Recognition of a bacterial cytoplasmic protein by a nanobody

The target was a cytoplasmic protein from Pseudomonadota: MNDFDADALKRLVTVTMPFGKHKGTVIADLPGNYLNWFAREGFPPGQIGALLALMHELDHNGLSHLLRPLRGRT

The starting binder was a nanobody, numbered here sequentially along its chain: QVQLVESGGGMVQPGGSLRLSCAASGFIFHLALMSWVRRAPGKGPEWVSTIDVYNGIANYADSVKGRFTISRDNAKNTLYLQMNSLKPEDTALYYCAAVDSRKLKLHWGQGTQVTVSS

In silico complex, binder last:
Amino acid sequence: MNDFDADALKRLVTVTMPFGKHKGTVIADLPGNYLNWFAREGFPPGQIGALLALMHELDHNGLSHLLRPLRGRT
Amino acid sequence: QVQLVESGGGMVQPGGSLRLSCAASGFIFHLALMSWVRRAPGKGPEWVSTIDVYNGIANYADSVKGRFTISRDNAKNTLYLQMNSLKPEDTALYYCAAVDSRKLKLHWGQGTQVTVSS
């Protein structure tokens, strides 16, 4: 049973920032300097913090396009 | 501990073919989003291809579309990249990358060198 895990990754391209300067922006579309700020100051707890941390790592390594298959389905 | 070990690189003439492999361990392979990424000399990383977890649907960078094919064998915990019609521009260190959907972590290997010499 592994359908739950696919939903977790799709949240990078569907969930929007719930607060702050970029409220309403999809996590995968957040600017790199905003993600870097969280990396320096600390990611929020819970799901949103886990998504921001992963998105920061992808963006920092120039791997944002890695998510393209997930975007084409929604 | 997570390991991603790329192999199958080498020197090939333009127009030639290579098949890269990435052997994976230390995470649940069939639950990972798998990708190939390359780094040419003096350049930053360039995404090549990603294959989805569930249905095997793949996406490709425009520069490789039609020439490269990504595939996975979940029974062997192995990711592949079939590279055809190779060009000198394809010369790079090729990395396997995995996004572990359970832990939401990015992993990648040491890379395998592909050199296309004219």
């Amino acid at each position: 049973m592994n359908d739950f895990d696919a939903d977790a990754l799709k949240r990078l391209v569907t969930v929007t920032m719930p607060f702050g300067k970029h409220k309403g922006t999809v996590i995968a579309d957040l600017p790199g300097n905003y993600l870097n700020w969280f990396a320096r100051e600390g990611f929020p707890p819970g799901q949103i913090g886990a998504l921001l941390a992963l998105m920061h790592e992808l963006d920092h390594n120039g791997l944002s396009h890695l998510l393209r298959p997930l975007r084409g389905r929604t | 501990q997570v390991q991603l070990v790329e192999s199958g690189g080498g020197m090939v003439q333009p127009g030639g073919s290579l098949r890269l492999s990435c052997a994976a361990s230390g995470f649940i392979f069939h639950l990972a989003l798998m990708s190939w990424v390359r780094r040419a000399p003096g350049k930053g990383p360039e995404w090549v291809s990603t294959i989805d977890v569930y249905n095997g649907i793949a996406n490709y960078a425009d520069s490789v579309k039609g020439r490269f094919t990504i595939s996975r064998d979940n029974a062997k915990n192995t990711l592949y990249l079939q590279m055809n019609s190779l060009k000198p521009e394809d010369t790079a260190l090729y990395y396997c990358a995995a996004v572990d959907s359970r832990k939401l972590k990015l992993h990648w290997g040491q890379g395998t060198q592909v050199t296309v010499s004219s």

The site was a helical surface rich in leucine. Target Leu66 lay against binder Leu33 and Ser35 in CDR1, Trp47 in the framework, Thr50 in CDR2 and Val99 in CDR3. CDR2 extended toward target Pro69 and Arg73, while CDR3 covered target Leu9, Leu54 and Leu58. All structures and effects on binding were obtained by computation, not by experiment.

Once I57N+A97G was introduced, the binder was predicted to hold the target more loosely. Ile57 in CDR2 had rested against target Arg73, and Ala97 in CDR3 had grazed target Leu66. Both substitutions removed nonpolar surface, a possible cause, but the variant could not be placed reliably on the target.

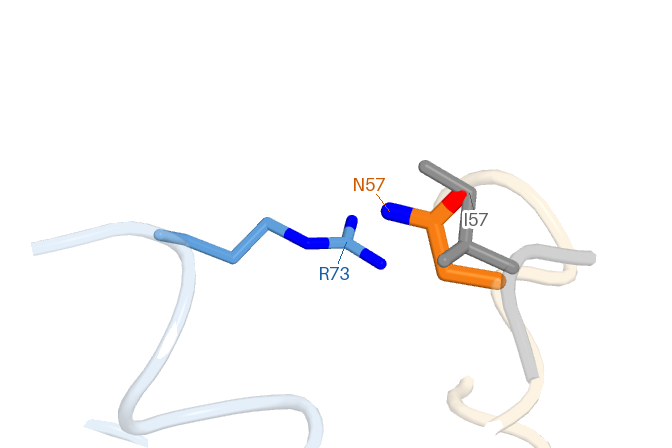
I57N is overlaid on the earlier pose near target Arg73, with the old side chain gray, the new one orange and target residues blue. Throughout, dashed lines are the polar contacts of just the one model drawn; some don't hold up in repeat predictions, and the text doesn't count them.

Predicted affinity for the I57K+L104Q variant went down, and its position was uncertain. Lysine may have brought a like charge near target Arg73, while glutamine replaced the CDR3 leucine that had met target Leu54. Either could have been responsible.

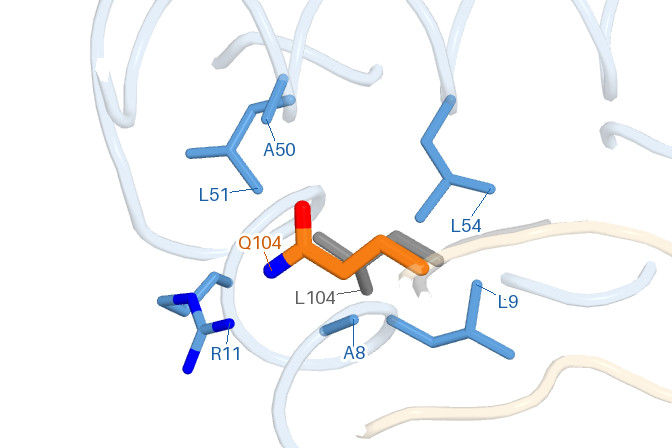
L104Q is shown with target Leu9, Leu51 and Leu54.

Modelled binding by the L33V+I57Q variant trailed that of the starting design, and no dependable complex emerged. The shorter valine may have fallen short of target Leu66. Every replacement of binder Ile57 had accompanied a loss, but none was made alone.

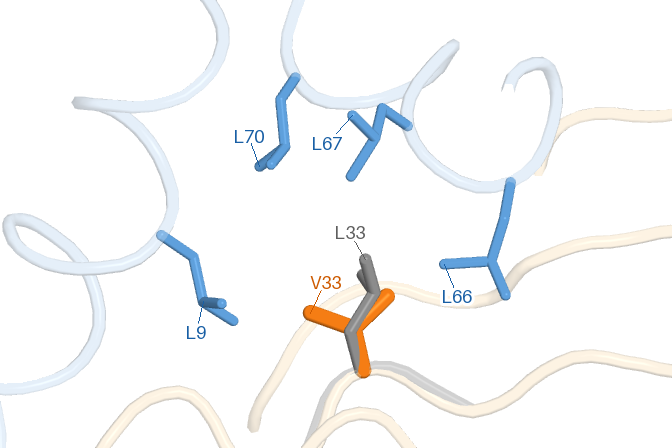
L33V is overlaid on the earlier pose near target Leu66, Leu67 and Leu70.

The N59A variant was expected to bind more tightly than the starting design, and became the best design so far. This CDR2 position touched target Arg68 and Pro69 both before and after, so the contacts did not explain the gain. Alanine may have fitted against the proline ring without the cost of burying a polar amide.

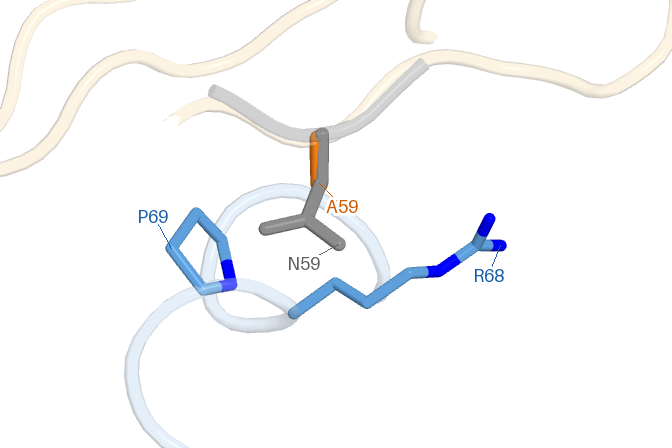
N59A is shown with target Arg68 and Pro69.

On this new background, T50F+L106I sharply lowered computed binding and left the pose unresolved. Binder Thr50 had formed a hydrogen bond to the backbone of target Leu66, which a phenylalanine side chain cannot do. In CDR3, Leu106 had lain against target Glu57 and Leu58, where a differently branched side chain may also have fitted poorly.

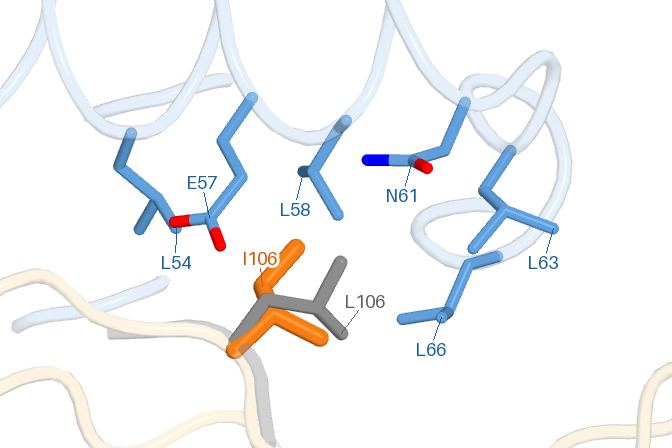
L106I is overlaid on the earlier pose near target Glu57, Leu58 and Leu63.

With L106Y in place, the binder was predicted to hold the target far more loosely. This single substitution showed that binder position 106 was sensitive in its own right. No reliable structure resulted, but the space beside target Glu57 and Leu58 was perhaps too confined for a phenol ring.

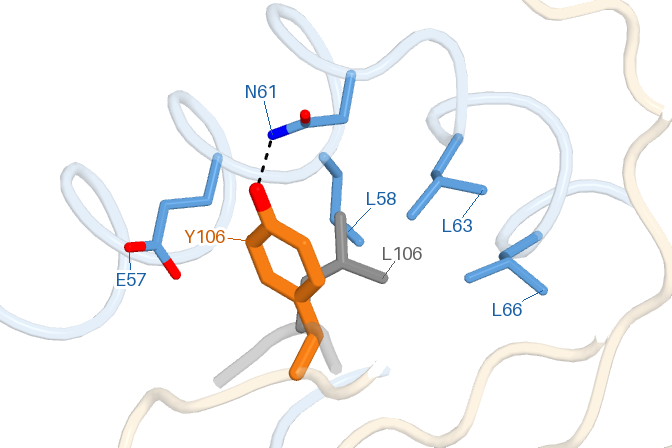
L106Y is shown with target Glu57, Leu58 and Asn61.

For R102V+L106K, predicted affinity fell steeply and the binder had no settled placement. Arg102 in CDR3 had only brushed target Phe4. Lys106 might have paired with target Glu57, but would also have carried a charge toward target Leu58. That was a plausible cause, although the substitutions were not separated.

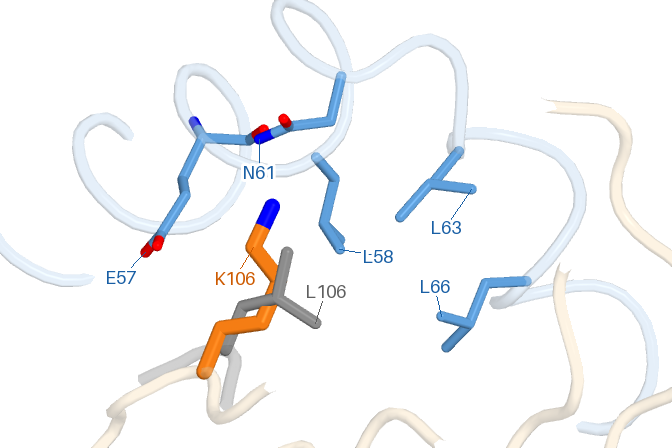
L106K is overlaid on the earlier pose near target Glu57 and Leu58.

Computed binding by the L104W variant resembled that of the best design so far, and it was not kept. Binder Leu104 had met target Leu54, whereas the indole spread over target Ala8, Leu9, Leu12, Ala50, Leu51 and Leu54. Elsewhere, binder Val99 lost target Leu66 and binder Trp108 lost target Asn61, which may have offset the broader coverage.

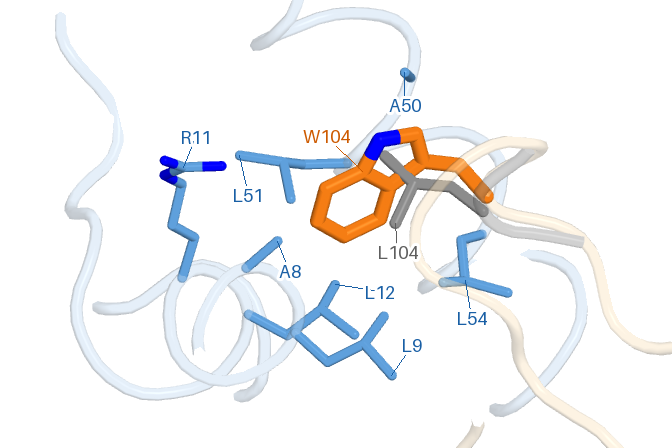
L104W is shown with target Leu9, Leu12, Leu51 and Leu54.

The L33E+S35G variant was expected to bind much more weakly than the best design so far. In that design, binder Leu33 lay among target Leu66, Leu67 and Leu70, and binder Ser35 also met Leu66. The new geometry was uncertain, but a carboxylate is costly to bury among leucines, and glycine may have left a gap.

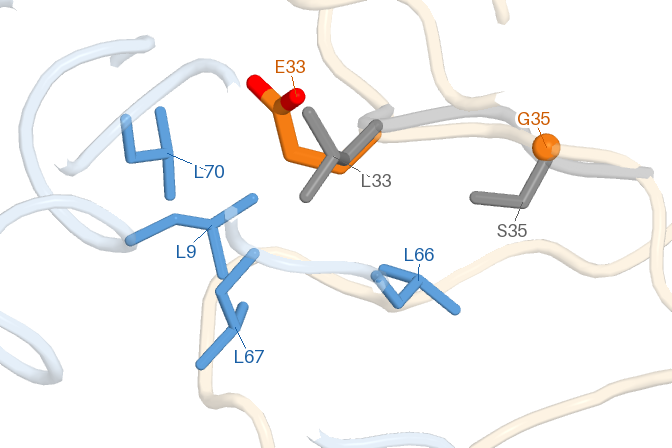
L33E+S35G is overlaid on the earlier pose near target Leu66, Leu67 and Leu70.

The substitution D52W greatly lowered predicted binding and gave no credible pose. Asp52 in CDR2 had formed a salt bridge with target Arg73 in the starting design, but in the best design so far it rested on target Pro69. Although aromatic rings often stack well on proline, there may have been too little room here.

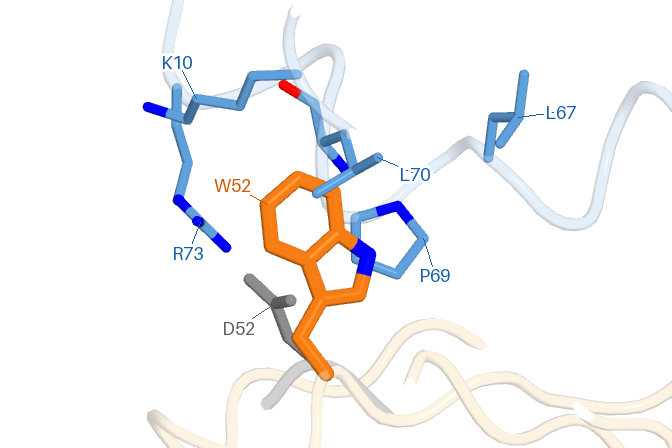
D52W is overlaid on the earlier pose near target Pro69, Leu70 and Arg73.

Once S35Y+V99W was introduced, modelled binding became far looser, and the contacts could not be assigned. Both original binder residues had touched target Leu66, with Val99 also reaching target Leu9 and Leu54. Two large rings probably overfilled the centre of the interface.

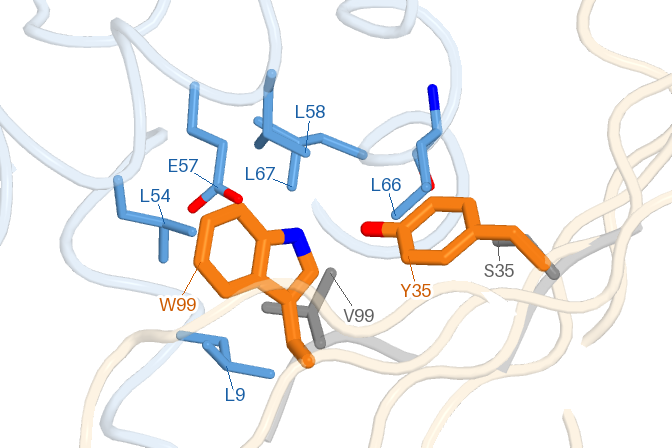
S35Y+V99W is overlaid on the earlier pose near target Leu9, Leu54 and Leu66.

Predicted affinity for the D52F variant dropped steeply, again without a trustworthy structure. Phenylalanine thus behaved like tryptophan, suggesting that the binder position beside target Pro69 needed a side chain that was small, polar or both.

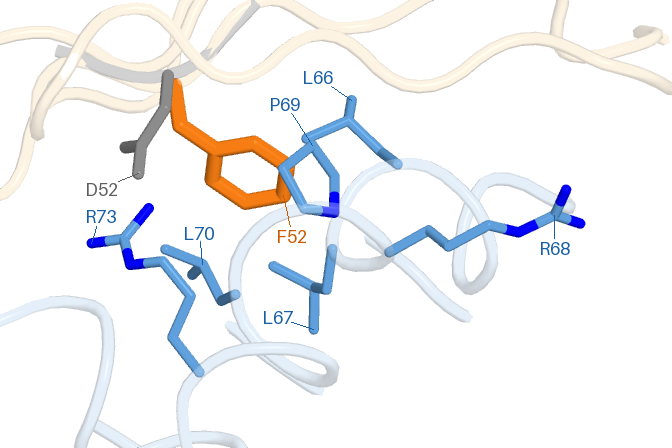
D52F is overlaid on the earlier pose near target Pro69, Leu70 and Arg73.

Modelled binding by D52N+A59N fell behind that of the best design so far, and the arrangement of the complex was unclear. The first substitution removed a charge beside target Pro69 with little change in shape. The second restored the amide beside target Arg68 and Pro69, and reversing that earlier gain may have been enough to explain the loss.

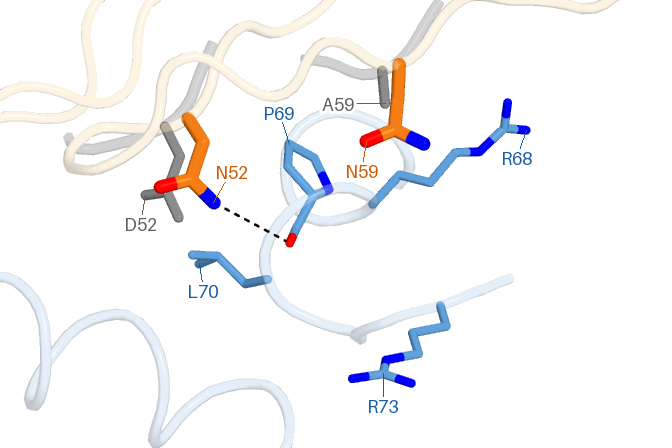
D52N+A59N is shown with target Arg68, Pro69 and Arg73.

The S101K+R102G variant was expected to bind more weakly than the best design so far. In CDR3, Ser101 had met target Leu9 and Arg102 had lain at the edge of target Phe4. The model gave no firm placement, but lysine may have suited the leucine poorly, or glycine may have loosened the loop.

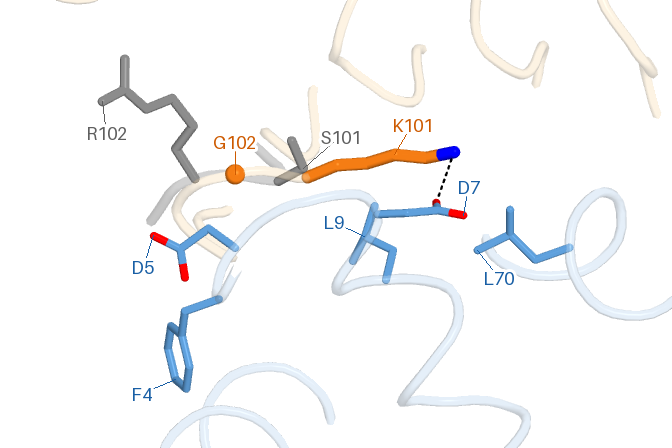
S101K+R102G is shown with target Phe4, Asp5 and Leu9.

The pair D52N+S101A raised predicted binding and was carried forward with Ala59. Binder Asn52 still met target Pro69, and binder Ala101 still met target Leu9, now with a wholly nonpolar side chain. Target Thr74 gained a contact with binder Ala59 and a backbone hydrogen bond with framework Tyr60, although framework Lys65 approached the like charge of target Arg68. Neither substitution could be credited alone, but Asn52 was evidently acceptable in this setting.

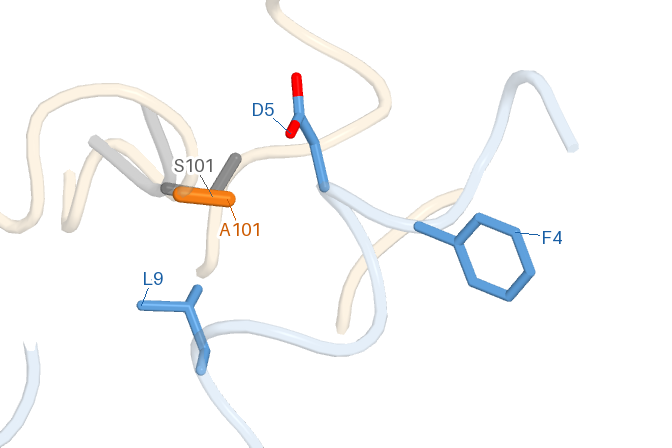
S101A is shown with target Phe4, Asp5 and Leu9.

With V53P+L104W added, the binder was predicted to hold the target more tightly, and this became the best design so far. In CDR2, Val53 had only skirted target Ala6 and Leu9, whereas proline sat against Leu9. Binder position 104 exchanged target Leu54 for Leu12, Gln47 and Leu51, and framework Pro45 reached target Leu63. Binder Leu33, Val99 and Leu106 lost contact with target Leu66, Leu9 and Leu58, respectively. Since L104W alone had earlier been neutral, the gain may have come from the proline or from the different seating of the indole in this background.

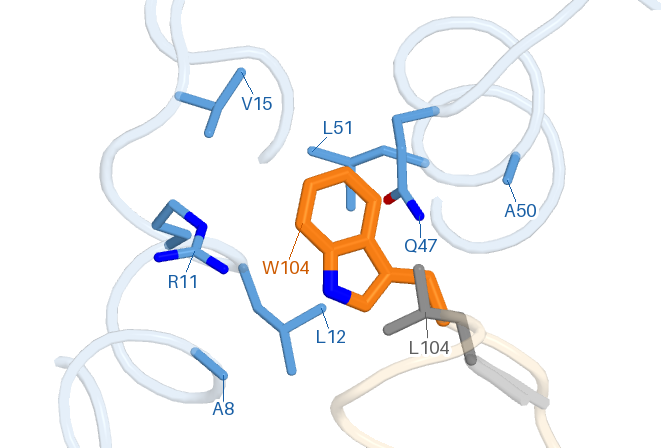
L104W is shown with target Leu12, Gln47 and Leu51.

Predicted affinity for S35T+T50I went down sharply, leaving no well-defined complex. Both binder positions had bordered target Leu66. Each substitution added bulk there, and isoleucine lacked the hydroxyl that had bonded to the target backbone, so crowding and a lost hydrogen bond were both possible causes.

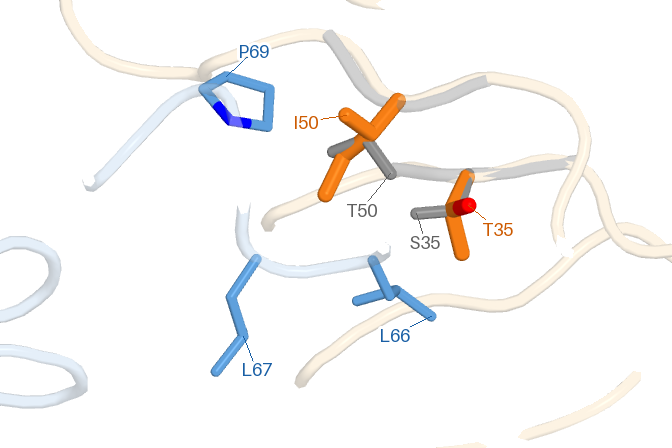
S35T+T50I is overlaid on the earlier pose near target Leu66, Leu67 and Pro69.

Computed binding by S35L+T50V lagged far behind that of the best design so far, and the pose was again doubtful. Valine nearly matches threonine in shape but could not supply its hydrogen bond, while the new leucine may have crowded target Leu66. Neither binder position was ever changed alone, so their shares remained unknown.

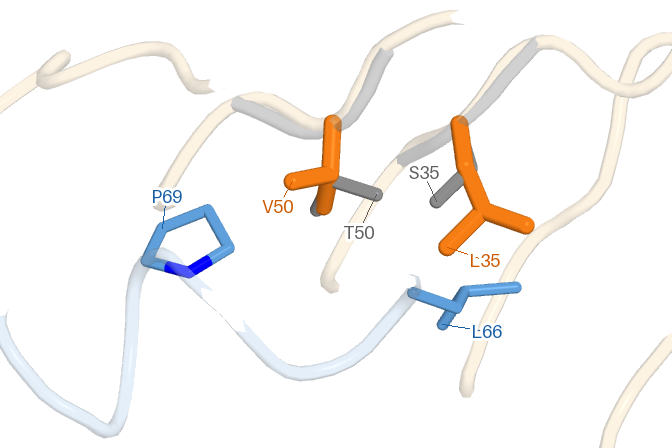
S35L+T50V is overlaid on the earlier pose near target Leu66 and Pro69.

The double reversion A59N+W104L was expected to bind much more weakly than the best design so far. Binder Asn59 kept target Pro69 but lost Arg68 and Thr74, and binder Leu104 withdrew from target Leu12, Gln47 and Leu51 to Leu54. The framework contacts of Tyr60 with target Thr74 and of Pro45 with target Leu63 also disappeared. Binder Leu33, Tyr54 and Val99 recovered earlier contacts, apparently without compensating. Pro53 was still present, so it could not sustain the improvement without at least one of the reverted residues.

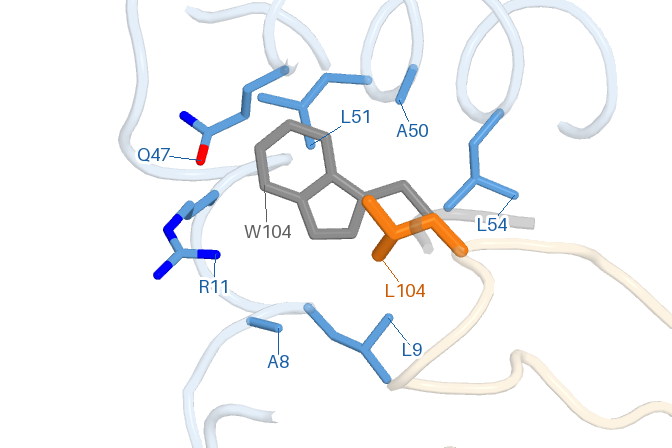
W104L is shown with target Gln47, Leu51 and Leu54.

The best design overall carried D52N+V53P+N59A+S101A+L104W. It was predicted to bind far better than the starting design, with moderate confidence in the modelled interface.

Its sequence was: QVQLVESGGGMVQPGGSLRLSCAASGFIFHLALMSWVRRAPGKGPEWVSTINPYNGIAAYADSVKGRFTISRDNAKNTLYLQMNSLKPEDTALYYCAAVDARKWKLHWGQGTQVTVSS

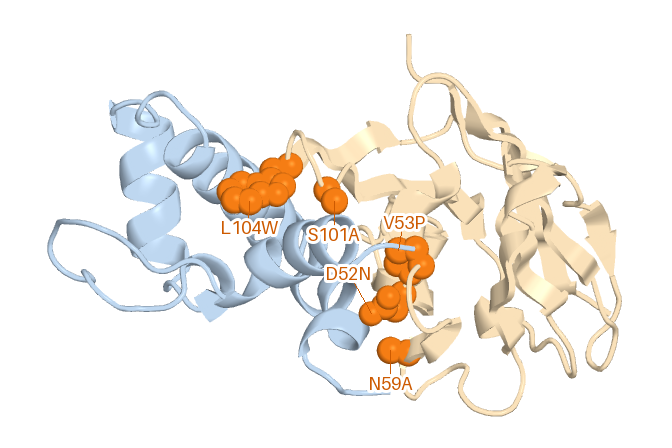
The final complex is shown with the target pale blue, the binder pale orange and the substituted side chains as orange spheres.

The predictions favored a binder with compact side chains around target Leu66: serine at binder position 35, and threonine at 50 to bond with the target backbone. Nonpolar binder residues surrounded this centre, with Leu33 on target Leu67 and Leu70, Trp47 on target His65, Leu66 and Arg68, and Val37, Pro45 and Trp108 on target Leu63. Leucine was preferred at binder position 106 beside target Glu57, and alanine at 59 against target Arg68 and Pro69. In combination, the predictions also favored asparagine at binder position 52, the small nonpolar Pro53 and Ala101 against target Leu9, and a broad Trp104 over target Leu12, Gln47 and Leu51.

The clearest features to avoid in the binder were aromatic rings at position 52, tyrosine at 106 and asparagine at 59. Paired substitutions further argued against added bulk at 35 and 99, loss of the hydroxyl at 50, and charges facing the target's leucines from 33, 101 or 106. Of the positions where a large ring was tried, only 104 accommodated one without a loss of predicted binding.